The target is an antibiotic biosynthesis monooxygenase from the Terrabacteria group. Its site spans helices, strands and an acidic loop region, and the binder is a 125-residue nanobody.

Target sequence: MFVHMSIHHPKPGKSEDLIASMHRFGSALEGAAGLREVHTLKDSRTGKLIGLAIWESEEAFRAGVSAARSAVENDPLEDWEEASEGFWLSKV

Starting nanobody: QVQLQESGGGLVQAGGSLRLSCAASGRTSSRYAMGWFRKAPGKEREFVAAISSSGRNTYYADSVKGRFAFSRDNAKNTVYLQMNSLKPEDTAVYYCVAMRDLGYLSDNSDDYDYWGQGTQVTVSS

Predicted starting complex, target first:
Amino acid sequence: MFVHMSIHHPKPGKSEDLIASMHRFGSALEGAAGLREVHTLKDSRTGKLIGLAIWESEEAFRAGVSAARSAVENDPLEDWEEASEGFWLSKV
Amino acid sequence: QVQLQESGGGLVQAGGSLRLSCAASGRTSSRYAMGWFRKAPGKEREFVAAISSSGRNTYYADSVKGRFAFSRDNAKNTVYLQMNSLKPEDTAVYYCVAMRDLGYLSDNSDDYDYWGQGTQVTVSS
């Protein structure tokens, strides 16, 4: 099991644009080989947005995200979020 | 929109070290993941390393893992590839590359939108 988690910090007034971008990326992942789950989540206390994808393997993750990048490659993410971080997670 | 300028290449004996630098300019963004690819004569271009926009995550080709270290200094818009324990097989033109950081590190050259001119690394035996 391989989990990719991303944390996104939306700019004031830009949460809906950022959520829409995250949904487009998640939708482009649907049907990818080895994808188990994909979710766009919100931390209700801070307003941070979380992308969560659960994969059978890291290899499946790399193939799936490479194929899906075009769904968001033209989004002006610099205008919608202050920062983002990615976490490449293995079950322990 | 993004211009990449490599430096630090040169001639070194096997077992030696070199540090490559790549400065990014133009439409700068702390949101760019960076990487290195290399092309040796008679071989296909191959992935070397990638680093996330924050510098927190790195990914290496198996052939360089443990010998190369990738880092970045976002205040200077510059990334560094420390190459240790160099082998003649590391001889190549090294290209600095960039893509928007979409939350993953890519070893696929097609994912990188911006490419530098390359810097020659020659490892003599």
């Amino acid at each position: 099991m391989f989990v990719h988690m991303s944390i996104h910090h939306p700019k004031p007034g830009k949460s809906e644009d950022l959520i829409a971008s995250m949904h487009r990326f998640g939708s482009a992942l649907e049907g990818a080989a080895g994808l188990r789950e994909v979710h766009t989540l919100k931390d209700s206390r801070t307003g941070k947005l979380i992308g969560l994808a659960i994969w059978e393997s890291e290899e499946a993750f790399r193939a799936g995200v490479s194929a899906a990048r075009s769904a968001v490659e033209n989004d002006p993410l610099e205008d919608w979020e202050e920062a983002s971080e990615g976490f490449w997670l293995s079950k322990v | 929109q993004v211009q990449l300028q490599e430096s630090g290449g040169g001639l070194v004996q096997a077992g030696g070290s070199l540090r490559l630098s790549c400065a990014a300019s133009g439409r700068t963004s702390s949101r760019y993941a960076m990487g290195w690819f290399r092309k040796a004569p008679g071989k296909e271009r191959e992935f070397v390393a990638a680093i996330s926009s924050s510098g927190r995550n790195t990914y290496y080709a198996d052939s360089v893992k443990g010998r190369f270290a990738f880092s970045r200094d976002n205040a200077k818009n510059t990334v560094y590839l420390q190459m240790n324990s160099l082998k003649p097989e590391d001889t190549a033109v090294y290209y600095c590359v960039a893509m928007r950081d979409l939350g993953y590190l890519s070893d696929n050259s097609d994912d990188y939108d911006y490419w530098g001119q390359g810097t020659q690394v020659t490892v003599s035996s």

Numbering runs sequentially along each chain, without an antibody scheme, and residues are the binder's unless marked as the target's. All structures and effects on binding are computed, not measured. Each step is compared with the incumbent, the best design so far.

## Step 1: S29E

With S29E, the binder is predicted to hold the target about as firmly. Serine and glutamate at this CDR1 position both only graze target Glu78, so the added charge probably matters little. Ser29 stays.

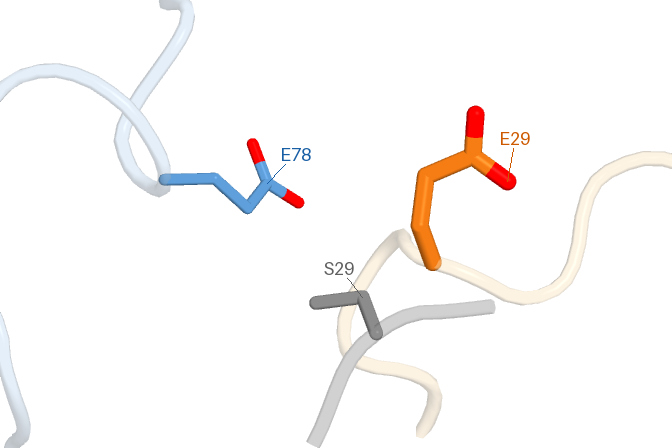
S29E beside target Glu78, with the old side chain gray, the new one orange and the target blue. Throughout, dashed lines are the polar contacts of just the one model drawn; the text goes by what most predictions agree on, which may be fewer bonds.

## Step 2: Y59L/R100P

Once Y59L/R100P is introduced, predicted binding is neither tighter nor weaker. In CDR2, Tyr59 rests against target Arg62. In CDR3, Arg100 hydrogen-bonds to the backbone of target Glu73 and Asp75 and forms a salt bridge with target Glu78. The variant cannot be placed reliably, so the tie does not show that these contacts are dispensable. The incumbent stands.

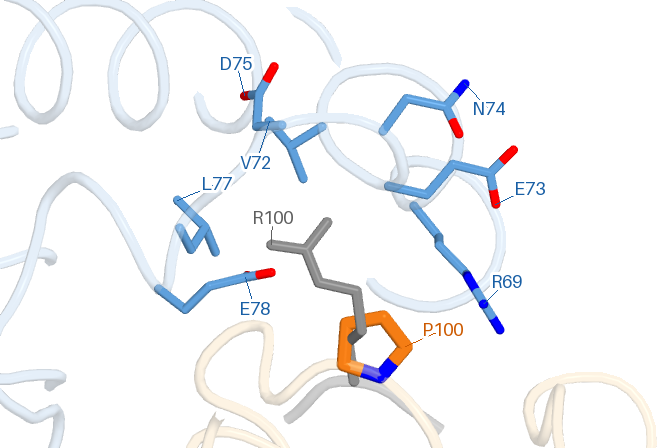
R100P with target Glu73, Asp75, Glu78 and their neighbors.

## Step 3: Y59D/R100S

Taken as a pair, Y59D/R100S appears binding-neutral in the model. It removes the ring beside target Arg62 and the positive charge facing the acidic loop. The pose is again uncertain, leaving the tie unexplained, and neither replacement is kept.

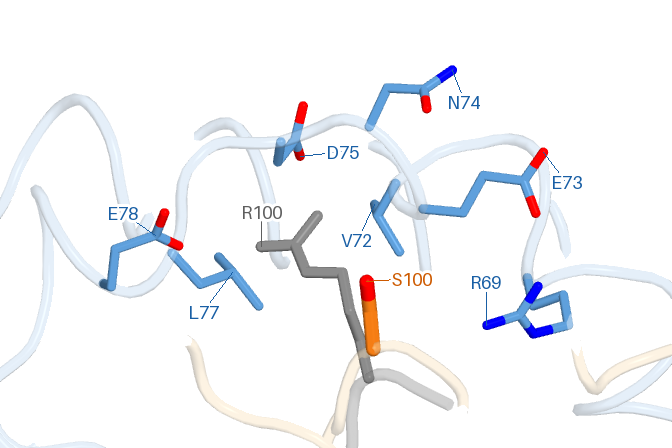
R100S near target Glu73, Asp75 and Glu78.

## Step 4: M99Y/Y104N

M99Y/Y104N takes predicted binding down from the incumbent and is dropped. In CDR3, Met99 only brushes target Arg69, while Tyr104 lies against target Phe61, Val65 and Ser66. Losing that ring is a plausible cost, but the variant has no dependable pose and either replacement could be responsible.

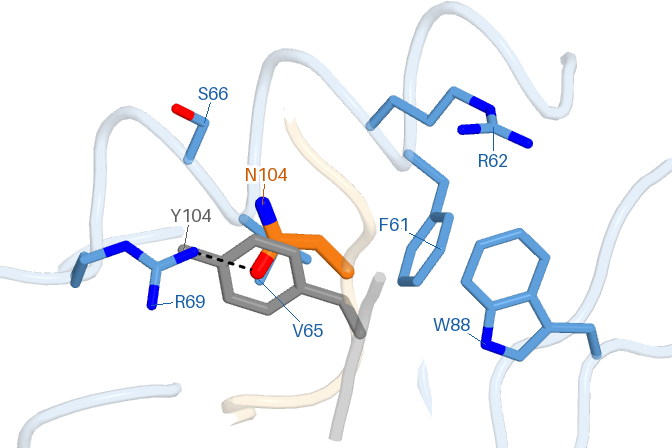
Y104N among target residues including Phe61, Val65 and Ser66.

## Step 5: D110N

With D110N, the modelled grip is essentially unchanged. Asp110 in CDR3 hardly reaches target Arg69, and asparagine makes no lasting contact, suggesting that this charge is peripheral. Asp110 stays.

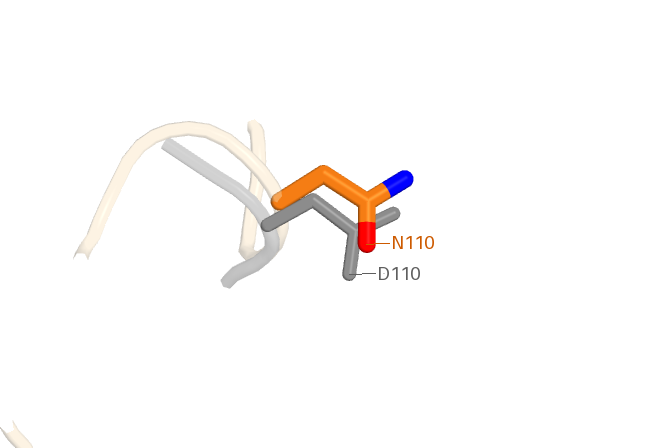
D110N, with no target residue near enough to draw.

## Step 6: Y104F/D110E

Once Y104F/D110E is introduced, expected affinity stays level, and the pair is set aside. Lacking the hydroxyl, Phe104 keeps target Phe61 and Val65 but trades target Ser66 for Phe25 and Arg69. Glu110 finds no steady partner. Elsewhere, Asp107 gains a salt bridge to target Arg62 and Arg31 leaves target Leu77, so gains and losses may cancel.

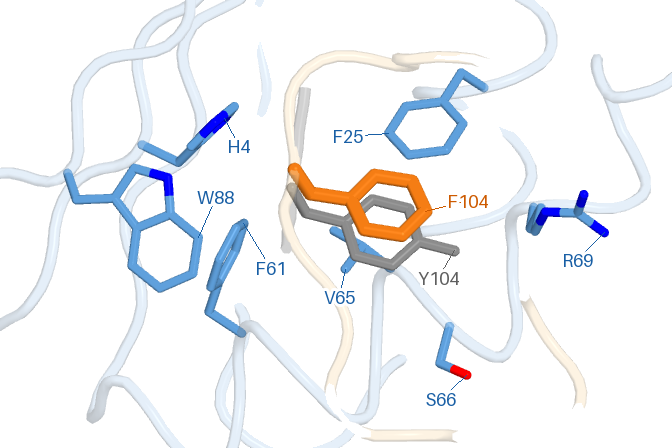
Y104F with target residues including Phe25, Phe61, Val65 and Arg69.

## Step 7: R31W/Y59F

Taken together, R31W/Y59F appears neutral for predicted binding. Arg31 in CDR1 lies along target Leu77, Glu78 and Glu81, forming a salt bridge with the last that tryptophan cannot make. Phe59 retains the ring that meets target Arg62 in the incumbent. With no trustworthy pose, the tie is hard to interpret, and nothing carries forward.

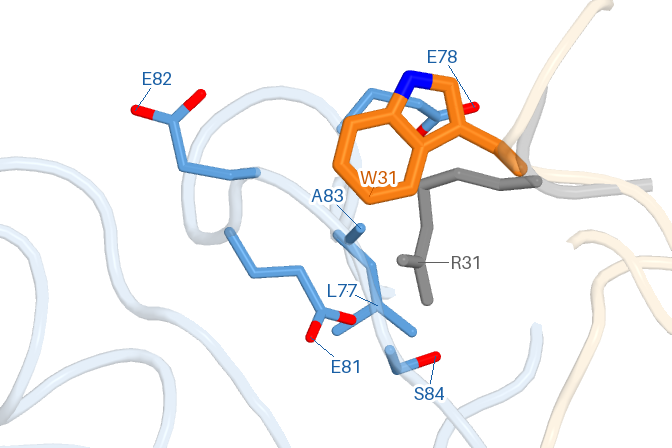
R31W near target Leu77, Glu78 and Glu81.

## Step 8: R100F/D111I

R100F/D111I leaves computed binding flat, and the incumbent remains. Asp111 in CDR3 hydrogen-bonds to target Ser66 and leans on target Arg69. The hydrophobic replacements can reproduce neither that bond nor the salt bridge of Arg100. The variant's placement is doubtful, so contacts cannot explain the result.

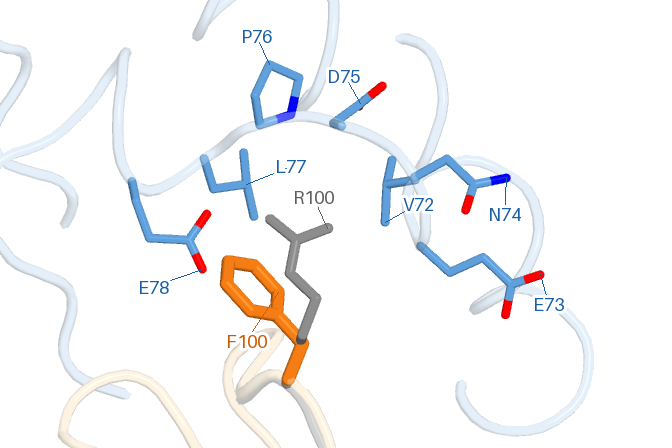
R100F overlaid on the earlier design's pose, beside target Val72 through Glu78.

## Step 9: S30Y/Y32W

With S30Y/Y32W, the binder is predicted to hold the target more firmly, and both CDR1 replacements are kept. Ser30 has no stable contact, whereas Tyr30 rests on target Glu78. Trp32 gives up the faint touch of Tyr32 on that same residue.

Arg31 gains a backbone hydrogen bond to target Glu78, Leu102 meets target Glu73, and Asn108 hydrogen-bonds to target Ser66. Meanwhile, Arg31 loses target Leu77 and Tyr104 loses target Ser66. Better packing around the glutamate may explain the gain, though neither replacement is tested alone.

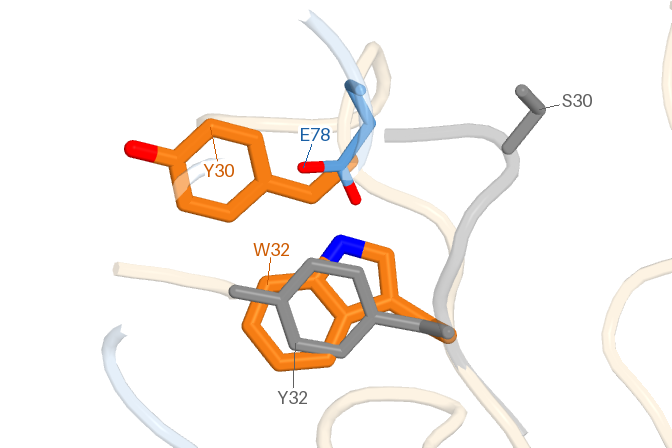
S30Y/Y32W beside target Glu78, with the old binder overlaid on the new pose.

## Step 10: R31T/L105Y

Once R31T/L105Y is introduced, the nanobody becomes a weaker predicted binder, and the pair is dropped. Threonine cannot replace the salt bridge from Arg31 to target Glu81, and tyrosine may be too bulky where Leu105 in CDR3 meets target Trp88. Without a reliable pose, both explanations are tentative.

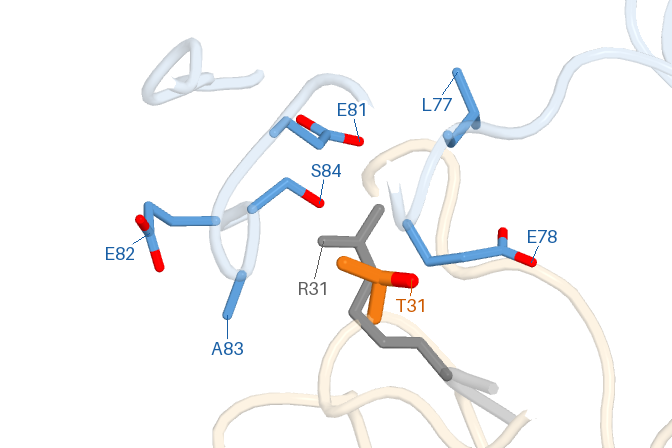
R31T near target Leu77, Glu78 and Glu81.

## Step 11: R56G/S109P

As a pair, R56G/S109P appears binding-neutral in the prediction and is not retained. Glycine removes the CDR2 salt bridge to target Glu85, while CDR3 position 109 has no steady contact before or after. That bridge may be worth little, as is common for exposed ion pairs.

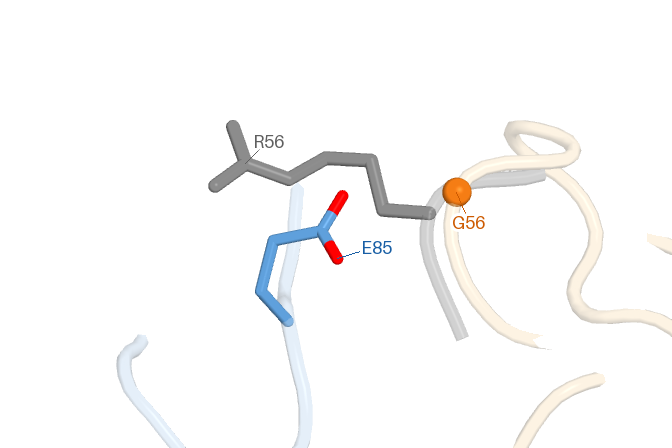
R56G beside target Glu85.

## Step 12: M34I/N57L

M34I/N57L moves predicted binding up, giving a new incumbent. CDR1 position 34 makes no sustained target contact either way. In CDR2, Asn57 by now sits against target Trp88, and leucine does likewise with a nonpolar surface that may suit the indole better.

Tyr59 also reaches target Trp88, Tyr104 gains target Phe25, and Asp113 is no longer near the like charge of target Glu73. Target Ser66 loses its hydrogen bond with Asn108 and its packing with Asp111. Credit cannot be divided between the replacements.

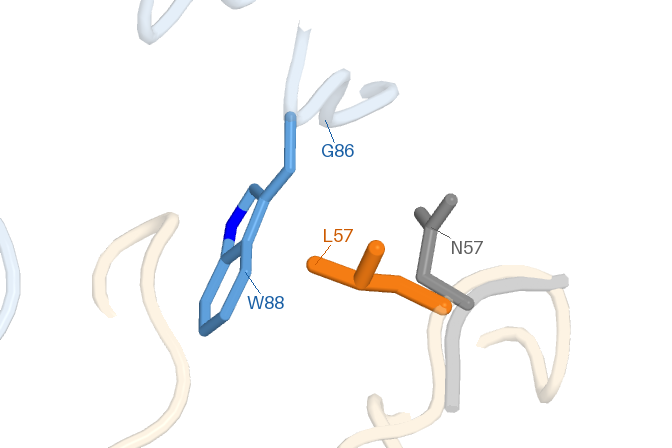
N57L with target Gly86 and Trp88.

## Step 13: D111Q

With D111Q, the binder is expected to hold the target far more firmly, and the replacement is kept. Asp111 hydrogen-bonds to target Ser66 and rests against target Arg69. Gln111 instead packs against the serine and makes a backbone hydrogen bond to the arginine. The longer, neutral side chain may seat CDR3 better, although this modest rearrangement does not fully explain so large a gain.

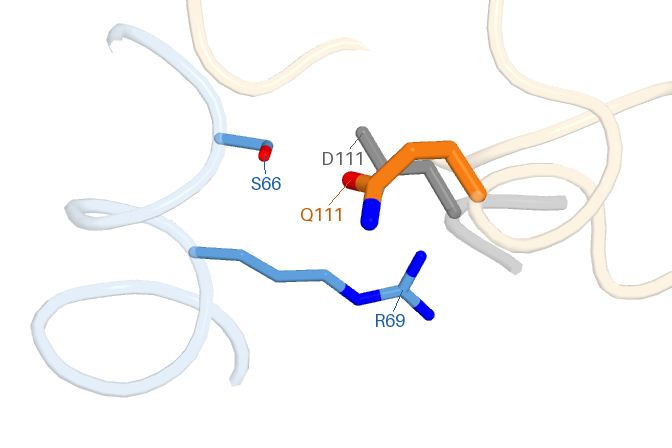
D111Q with target Ser66 and Arg69.

## Step 14: R100W

Once R100W is introduced, predicted binding becomes far weaker, so Arg100 stays. Tryptophan cannot match arginine's hydrogen bonds and charge pairing with the acidic loop region, and no convincing pose emerges. Proline, serine and phenylalanine also leave the pose uncertain, yet they tie, in paired replacements against a weaker incumbent. The improved interface may have more to lose, or tryptophan may fit especially poorly.

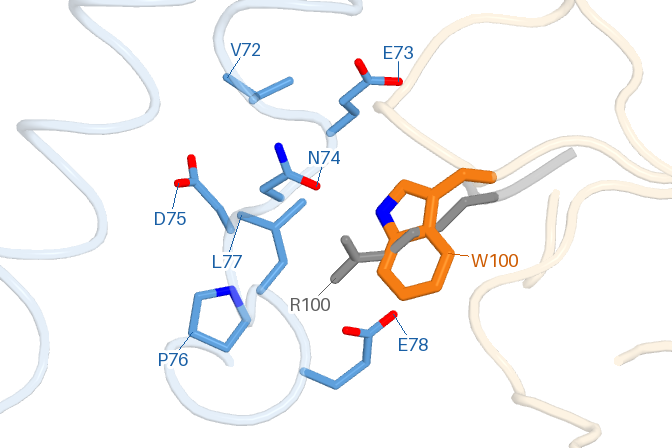
R100W overlaid on the earlier design's pose, beside target Val72 through Glu78.

## Step 15: S29E/L105V

Taken together, S29E/L105V appears to favor binding in the model, and both carry forward. Glu29, like serine, only skims target Glu78, and the smaller Val105 keeps leucine's contact with target Trp88. Arg56 adds packing on target Glu85, as does Leu57 on target Phe87. Since S29E alone is neutral in step 1, valine is the likelier contributor, perhaps letting CDR2 settle against the strand, though the background differs.

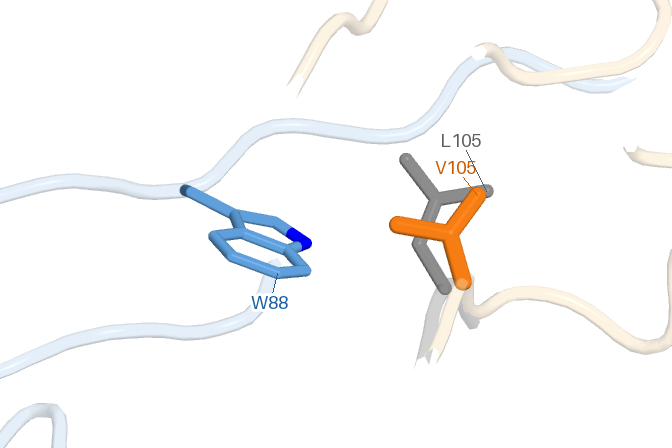
L105V beside target Trp88.

## Step 16: Y104F/V105T

Y104F/V105T sends predicted binding far below the incumbent and is dropped. Phe104 keeps the tyrosine's contacts with target Phe25, Val65 and Ser66 and adds target Arg69. Thr105 scarcely reaches target Trp88, and the CDR2 packing gained in step 15 disappears. Y104F is tolerated alongside D110E in step 6, so suspicion falls on swapping a valine methyl for a polar hydroxyl, although that change is not isolated.

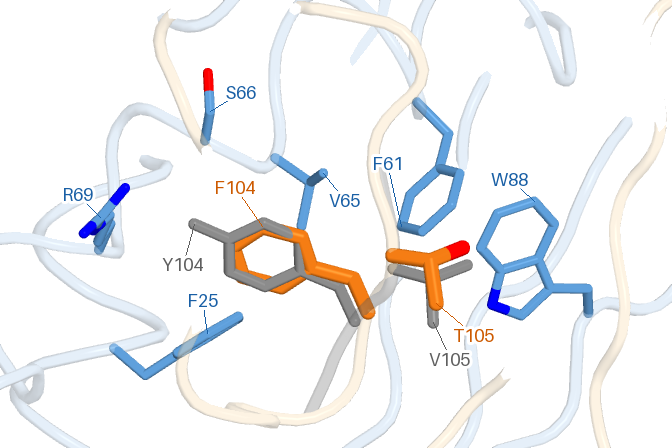
Y104F/V105T with target residues including Phe25, Val65, Arg69 and Trp88.

## Step 17: R31N/D101V

With R31N/D101V, the modelled hold is much less firm, and the incumbent stands. Arg31 now forms salt bridges with both target Glu78 and Glu81, which the short, neutral asparagine cannot do. Asp101 in CDR3 only brushes target Leu77. The lost charge is a plausible cause, but the pose is unresolved and Val101 could also disturb CDR3.

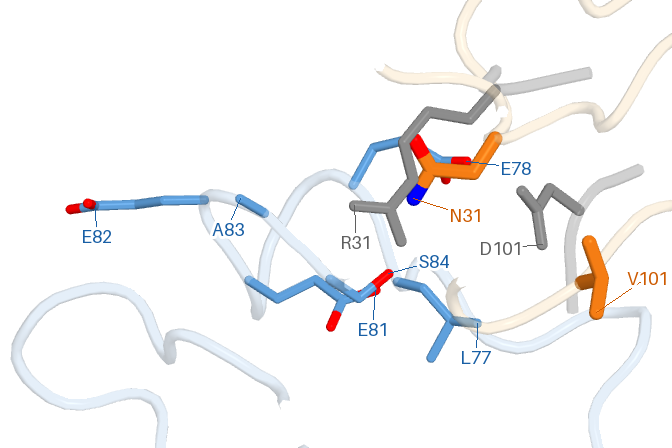
R31N/D101V near target Leu77, Glu78 and Glu81.

## The resulting design

The best design is that of step 15, carrying S29E/S30Y/Y32W/M34I/N57L/L105V/D111Q. It is predicted to bind far better than the start, with a confidently modelled interface.

Final sequence: QVQLQESGGGLVQAGGSLRLSCAASGRTEYRWAIGWFRKAPGKEREFVAAISSSGRLTYYADSVKGRFAFSRDNAKNTVYLQMNSLKPEDTAVYYCVAMRDLGYVSDNSDQYDYWGQGTQVTVSS

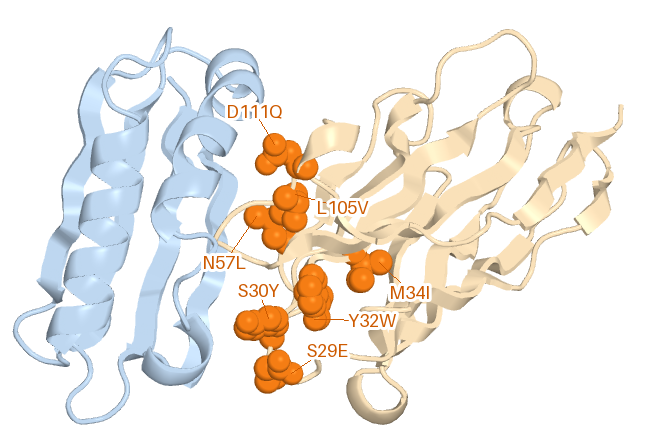
The whole final complex, with the target pale blue, the binder pale orange and side chains that differ from the start as orange spheres.

At the target's acidic stretch from Glu73 to Glu81, the predictions favor arginines at binder positions 31 and 100, supported by packing from Tyr30 and Leu102. Around target Trp88, they favor nonpolar surface: Leu57, the Tyr59 ring and a compact Val105, although that evidence comes from paired replacements.

Along the helical face, they favor an aromatic ring at 104 and glutamine at 111, the one gain traced to a single replacement. Asp107 and Asp113 pair with target Arg62 and Arg69, and the Gly103 backbone bonds to target His4, but these positions are untested. Charge at 29, 56 and 110 seems to matter little.

The predictions argue against removing Arg31 or Arg100, since every such variant lacks a reliable pose. More tentatively, they disfavor a small polar residue at 104 and a polar or bulky one at 105.